Designing a minibinder for an XRE-family regulator from Nonomuraea

The target is a Nonomuraea transcriptional regulator with an XRE-family HTH domain: MTESLGRYLEAARVQAGHSLRHLARVTGLSFSSLYRILNDEVERPSAANLAALARALDLPVSEVFTRAGITGLADLDTLLRAEYGLSDQAIAEIHAIIDADRQKGEQP

The starting design is a 73-residue minibinder: MKKLSLKELRKKVAQFFGDVDDEEFADLYEYAKGLANGKVNEKAKKAVQKRLRSEGFTDKEIKKIAEDLARYI

In silico complex, binder last:
Amino acid sequence: MTESLGRYLEAARVQAGHSLRHLARVTGLSFSSLYRILNDEVERPSAANLAALARALDLPVSEVFTRAGITGLADLDTLLRAEYGLSDQAIAEIHAIIDADRQKGEQP
Amino acid sequence: MKKLSLKELRKKVAQFFGDVDDEEFADLYEYAKGLANGKVNEKAKKAVQKRLRSEGFTDKEIKKIAEDLARYI
């Protein structure tokens, strides 16, 4: 399903029974920022804010990031920490694997 | 178009906004009621604007919130 980011988050909020003020409190977002994200009025929500929302709503961070169009390598690190709890060392090892594989797999 | 009792309306506001005190609910209700009746309660509007501006909302957003609530009045 290709629900917008805001609709996806709002549906999860309703299912979890969280008010906007409660959700703002547990994520650290301002009430108005959260309102705008849920109404698809934020063009590029930060990866950190989206990861916090995903965790608070018990959603896969990857699904939230995909709907937000977040695809960069720096955003990958946020995903790996938020969803899988990886250490800095583990993330560095993943970067090394990716870099090595990119060198090998670069358009044969 | 579902009309809600005052008690039901307060529950709906709480489910969306969270904890609202009696004064905040009363101001929001009177603002929304004015919108529904076509005669804006300026005192209530200003009270709602003051509170929600402090939370970072624009006046356009505040009006939309009140209009959404007015549908049930």

All structures and binding effects here are predicted by computation, not measured.

1. Honestly, the E55->L + F57->L variant looks like a large improvement in predicted binding. Binder E55, in helix 3, has a salt bridge to target R21 and a backbone hydrogen bond to target S32. Leucine drops both and keeps only the packing against target F31. In the following loop, binder L57 touches target F31, S32 and Y35 just as phenylalanine does, while binder E61 stops packing against target R36. Two leucines may fit this aromatic patch better, though neither can take the credit alone. This variant becomes the working design.

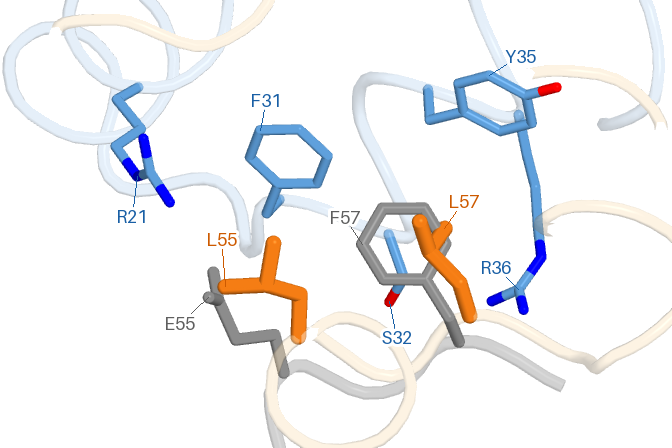
E55->L + F57->L near target R21, F31, S32, Y35 and R36, with old side chains gray, new ones orange and target residues blue. Dashes in these pictures mark polar contacts in a single prediction; a bond that most other predictions lack is treated as absent in the text.

2. In terms of predicted binding, L55->E + I65->F makes the binder far inferior to the working design. Binder L55 rests on target F31, and I65, in binder helix 4, on target Y35. With both replaced, no reliable complex emerges. A charge beside one ring or extra bulk beside the other could be responsible.

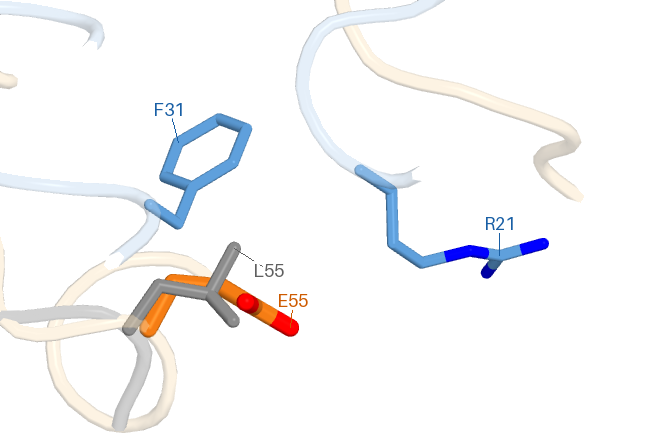
L55->E beside target R21 and F31.

3. The computed affinity of F17->T + E24->D comes out far behind the working design's. Binder F17, in helix 1, packs against target F31 and shares a backbone hydrogen bond with target R21, which E24 in binder helix 2 now only grazes. The variant cannot be placed with confidence, perhaps because small, polar threonine covers target F31 poorly.

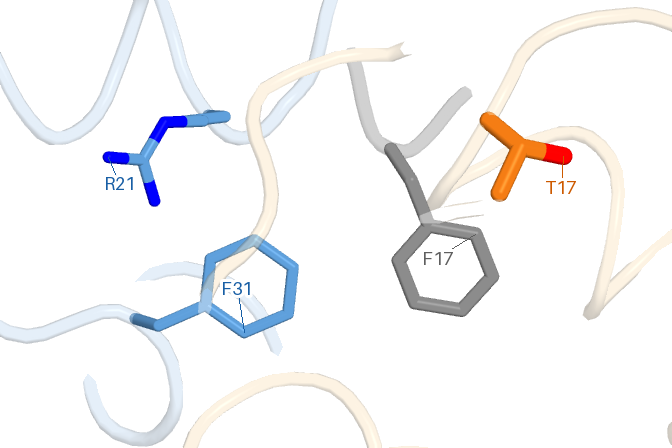
F17->T beside target R21 and F31.

4. L55->F + E61->M sharply weakens predicted binding. Binder E61, in helix 4, lies against target Y35 and forms a salt bridge with target R36, though it also sits near the like-charged target E41. Methionine would remove the attraction along with the repulsion, and phenylalanine might crowd target F31. With no dependable structure, both explanations remain guesses.

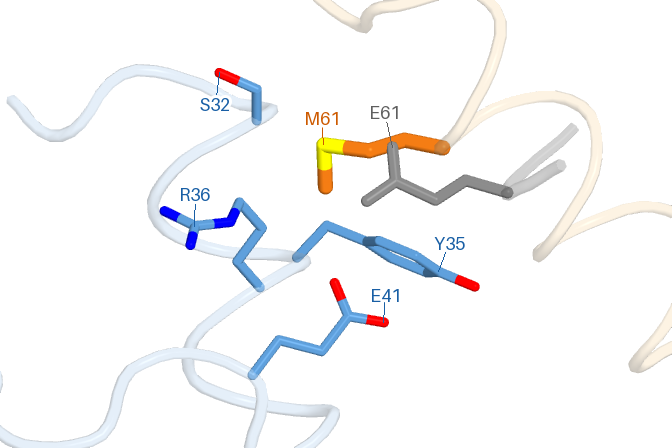
E61->M among target S32, Y35, R36 and E41.

5. The F17->T + D19->P variant looks like a big step backward in the prediction, with no clear binding position. Threonine again replaces a ring that meets target F31. Binder D19, in a loop, has a backbone hydrogen bond with target R21, and rigid proline may bend that loop out of shape.

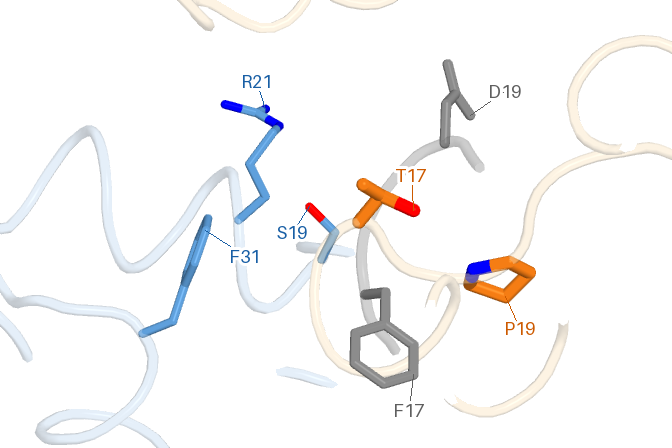
F17->T + D19->P near target S19, R21 and F31.

6. L57->F + E61->D is expected to leave the binder far inferior to the working design, and its placement is uncertain. Aspartate keeps the charge of binder E61 but is one carbon shorter, so it may fall short of target Y35 and R36. The starting design accommodates phenylalanine at position 57, but the ring may fit less well alongside binder L55.

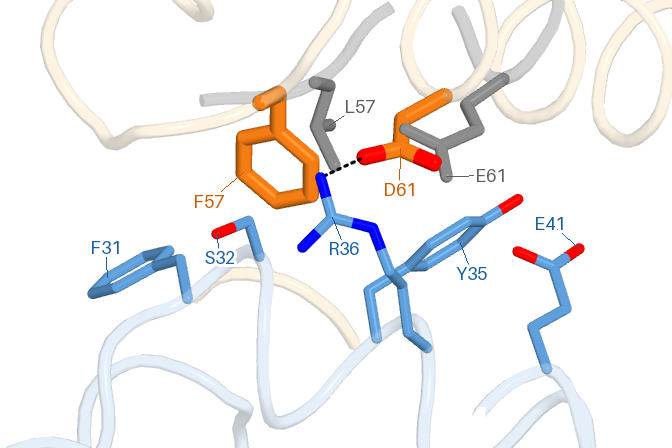
L57->F + E61->D near target F31, S32, Y35, R36 and E41.

7. The predicted affinity of Q15->N + F17->I, set against the working design, comes out ahead. Both helix 1 positions keep their partners. Binder N15 retains the backbone hydrogen bond to target R13, and binder I17 still bonds to the backbone of target R21 and packs against target F31. These contacts do not explain the gain, but they suggest that position 17 needs no aromatic ring. Both edits join the working design.

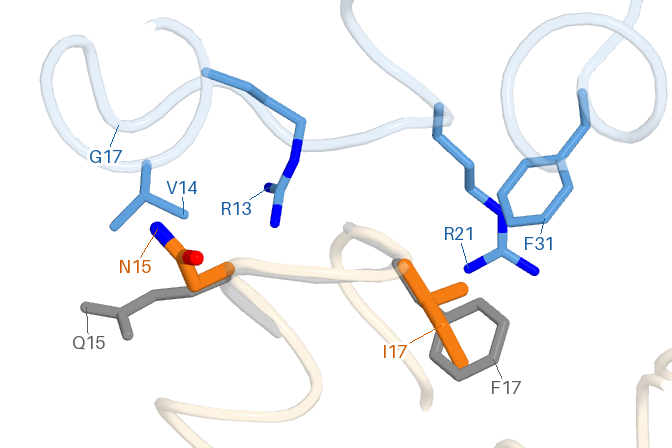
Q15->N + F17->I near target R13, V14, G17, R21 and F31.

8. F16->I + E61->D greatly weakens modelled binding. Binder F16, in helix 1, lies against both target L20 and Y35 and shares a backbone hydrogen bond with the former. The variant has no convincing bound arrangement. Both edits shorten side chains that touch target Y35, which may leave that ring poorly covered.

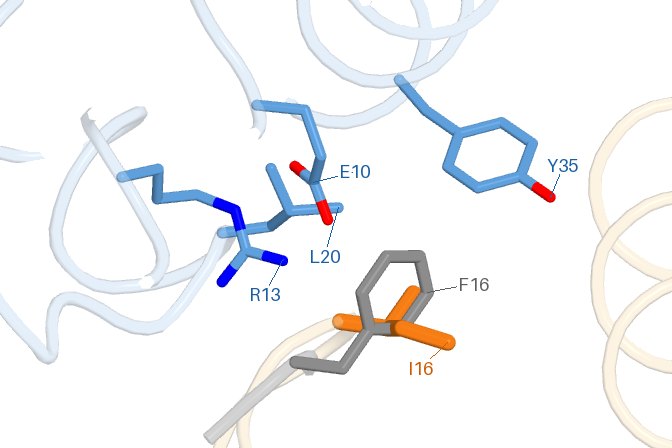
F16->I among target E10, R13, L20 and Y35.

9. Honestly, L55->S + E61->M looks like a major setback for predicted binding. In the working design, binder L55 packs against target F31 and now also shares a backbone hydrogen bond with target S32. Serine offers little nonpolar surface, and methionine cannot form the salt bridge to target R36. Either loss could explain why no trustworthy complex appears.

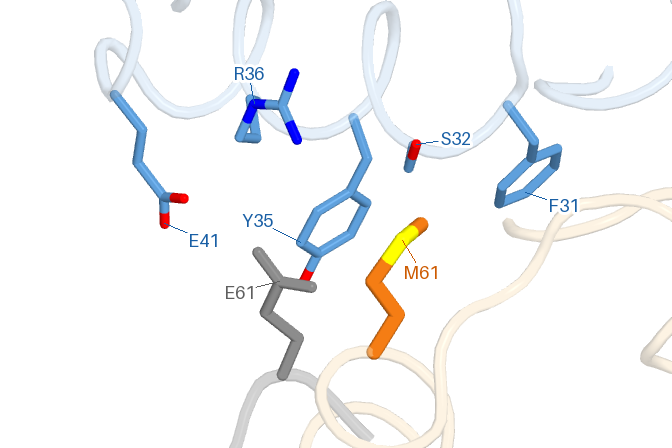
E61->M near target F31, S32, Y35, R36 and E41.

10. In terms of computed binding, N15->D + F16->Q makes the binder far worse than the working design, and its new contacts are uncertain. The backbone bond between binder N15 and target R13 could in principle survive with aspartate. The likelier cost is putting polar glutamine where a ring meets target L20 and Y35.

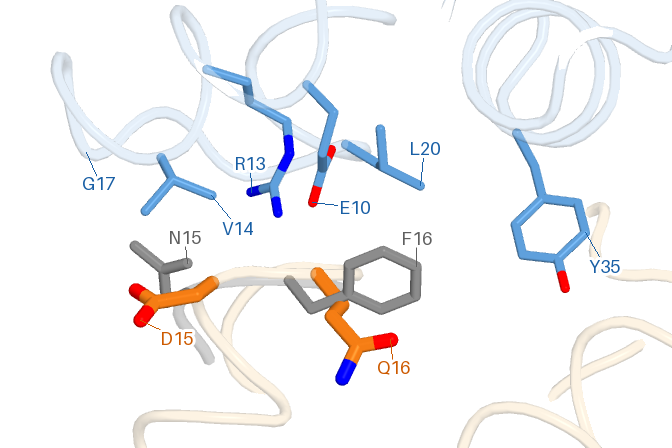
N15->D + F16->Q laid onto the earlier design's pose, near target E10, R13, L20 and Y35.

11. The modelled affinity of F16->W + V20->I comes out far behind, without a settled binding position. Binder V20, in a loop, only brushes target R21, so suspicion falls mainly on position 16. Tryptophan is aromatic too, but its double ring may be too large for the space by target L20 and Y35.

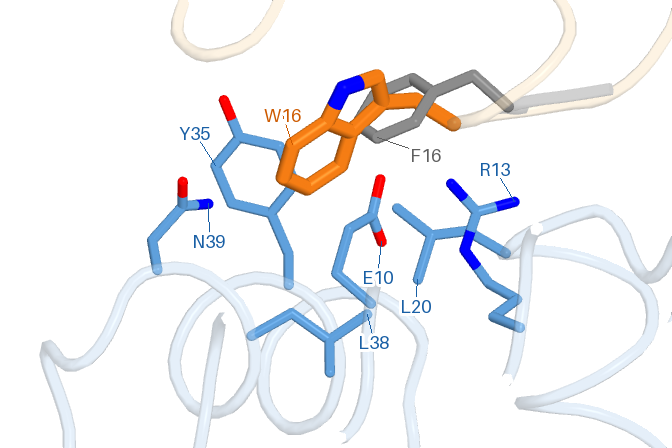
F16->W among target E10, R13, L20, Y35, L38 and N39.

12. F16->D + I65->G is predicted to weaken binding severely, leaving no credible complex. Both original side chains lean on target Y35. Aspartate brings a charge to a nonpolar contact, while glycine removes a side chain altogether and may also loosen binder helix 4.

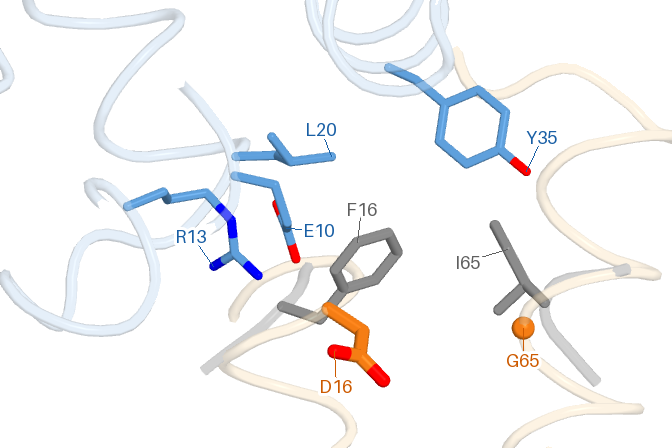
F16->D + I65->G laid onto the earlier design's pose, near target E10, R13, L20 and Y35.

13. The F16->I + I17->F variant looks like a large step backward in computed binding. Binder I16 packs against target L20 and bonds to the backbones of target L20 and R21, but no longer reaches target Y35. Binder F17 still meets target F31 and R21, while binder D19 loses its hydrogen bond to target R21. The missing tyrosine contact is a plausible cause, though undoing an edit from variant 7 may also contribute.

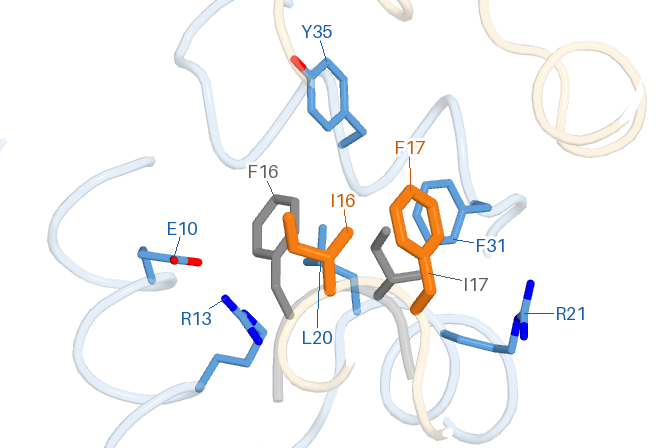
F16->I + I17->F near target L20, R21, F31 and Y35.

14. For predicted binding, L55->V + G56->S makes the binder much poorer than the working design, and it cannot be positioned reliably. Valine is shorter than leucine and may not reach target F31. Binder G56, in the loop after helix 3, has a backbone hydrogen bond to target R36 that may depend on a turn serine adopts less easily.

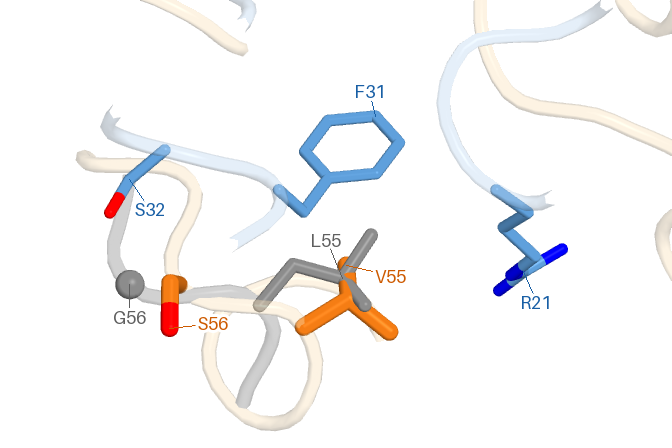
L55->V + G56->S laid onto the earlier design's pose, near target R21, F31 and S32.

15. The expected affinity of N15->Q + V20->D comes out behind the working design's. Binder Q15 keeps the backbone bond to target R13, and binder D20 makes no steady contact. Target R21 changes partners, losing its hydrogen bond with binder D19 while gaining one with binder G18 and packing against binder L55. That rearrangement may be unfavorable, but it cannot be traced to either edit alone.

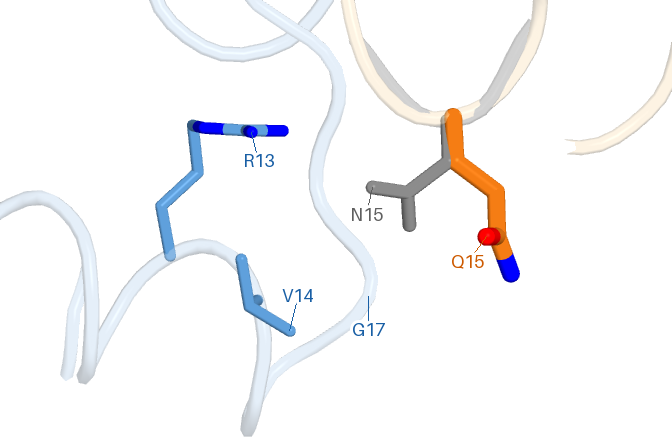
N15->Q beside target R13, V14 and G17.

16. L55->F + E61->V strongly weakens predicted binding and leaves the complex ill-defined. Valine cannot reproduce the salt bridge from binder E61 to target R36, and phenylalanine may again be too bulky against target F31. As in variant 4, the two effects cannot be separated.

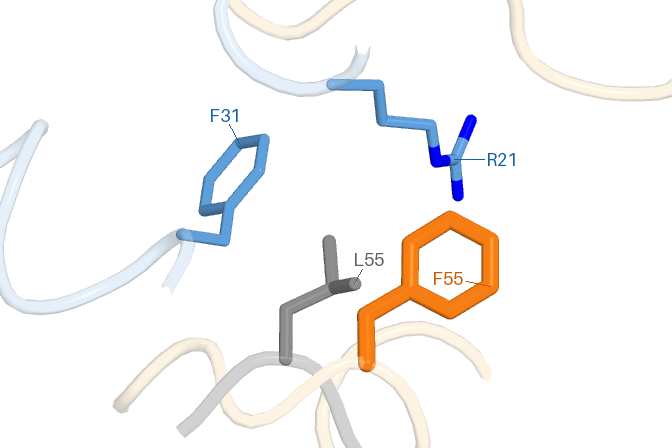
L55->F laid onto the earlier design's pose, beside target R21 and F31.

The best design overall is variant 7, which carries Q15->N + F17->I + E55->L + F57->L. It is predicted to bind far better than the starting design, with a confidently modelled interface.

Its sequence is: MKKLSLKELRKKVANFIGDVDDEEFADLYEYAKGLANGKVNEKAKKAVQKRLRSLGLTDKEIKKIAEDLARYI

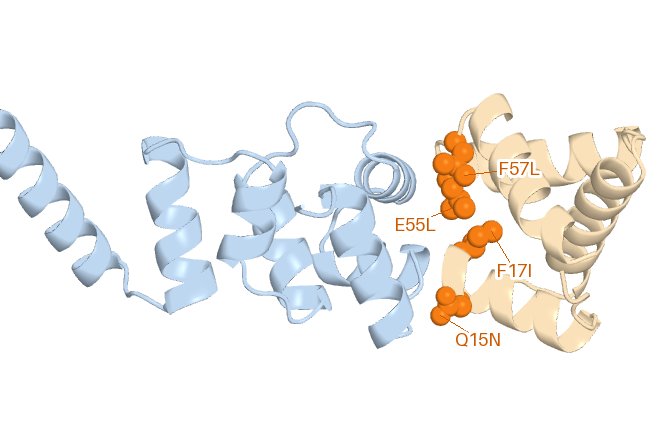
The whole final complex, with the target pale blue, the binder pale orange and side chains that differ from the start as orange spheres.

So what does this target want? The predictions favor well-sized nonpolar side chains over target L20, F31 and Y35. On the binder, that means phenylalanine at 16 to span target L20 and Y35, isoleucine at 17 and leucines at 55 and 57 around target F31, and isoleucine at 65 against target Y35. Around this patch, they favor glutamate at binder position 61 to pair with target R36. They also favor keeping the backbone hydrogen bonds along binder N15 to I17 and at binder D19, L55 and G56.

The changes to avoid are smaller, larger or polar replacements for binder F16, threonine at 17, and swapping out binder L55. Variants that shorten or neutralize binder E61, replace binder I65, or alter the binder's loops at 19, 20 or 56 also fare worse. Every edit comes paired with another, so these preferences are inferences about single positions drawn from predictions for pairs.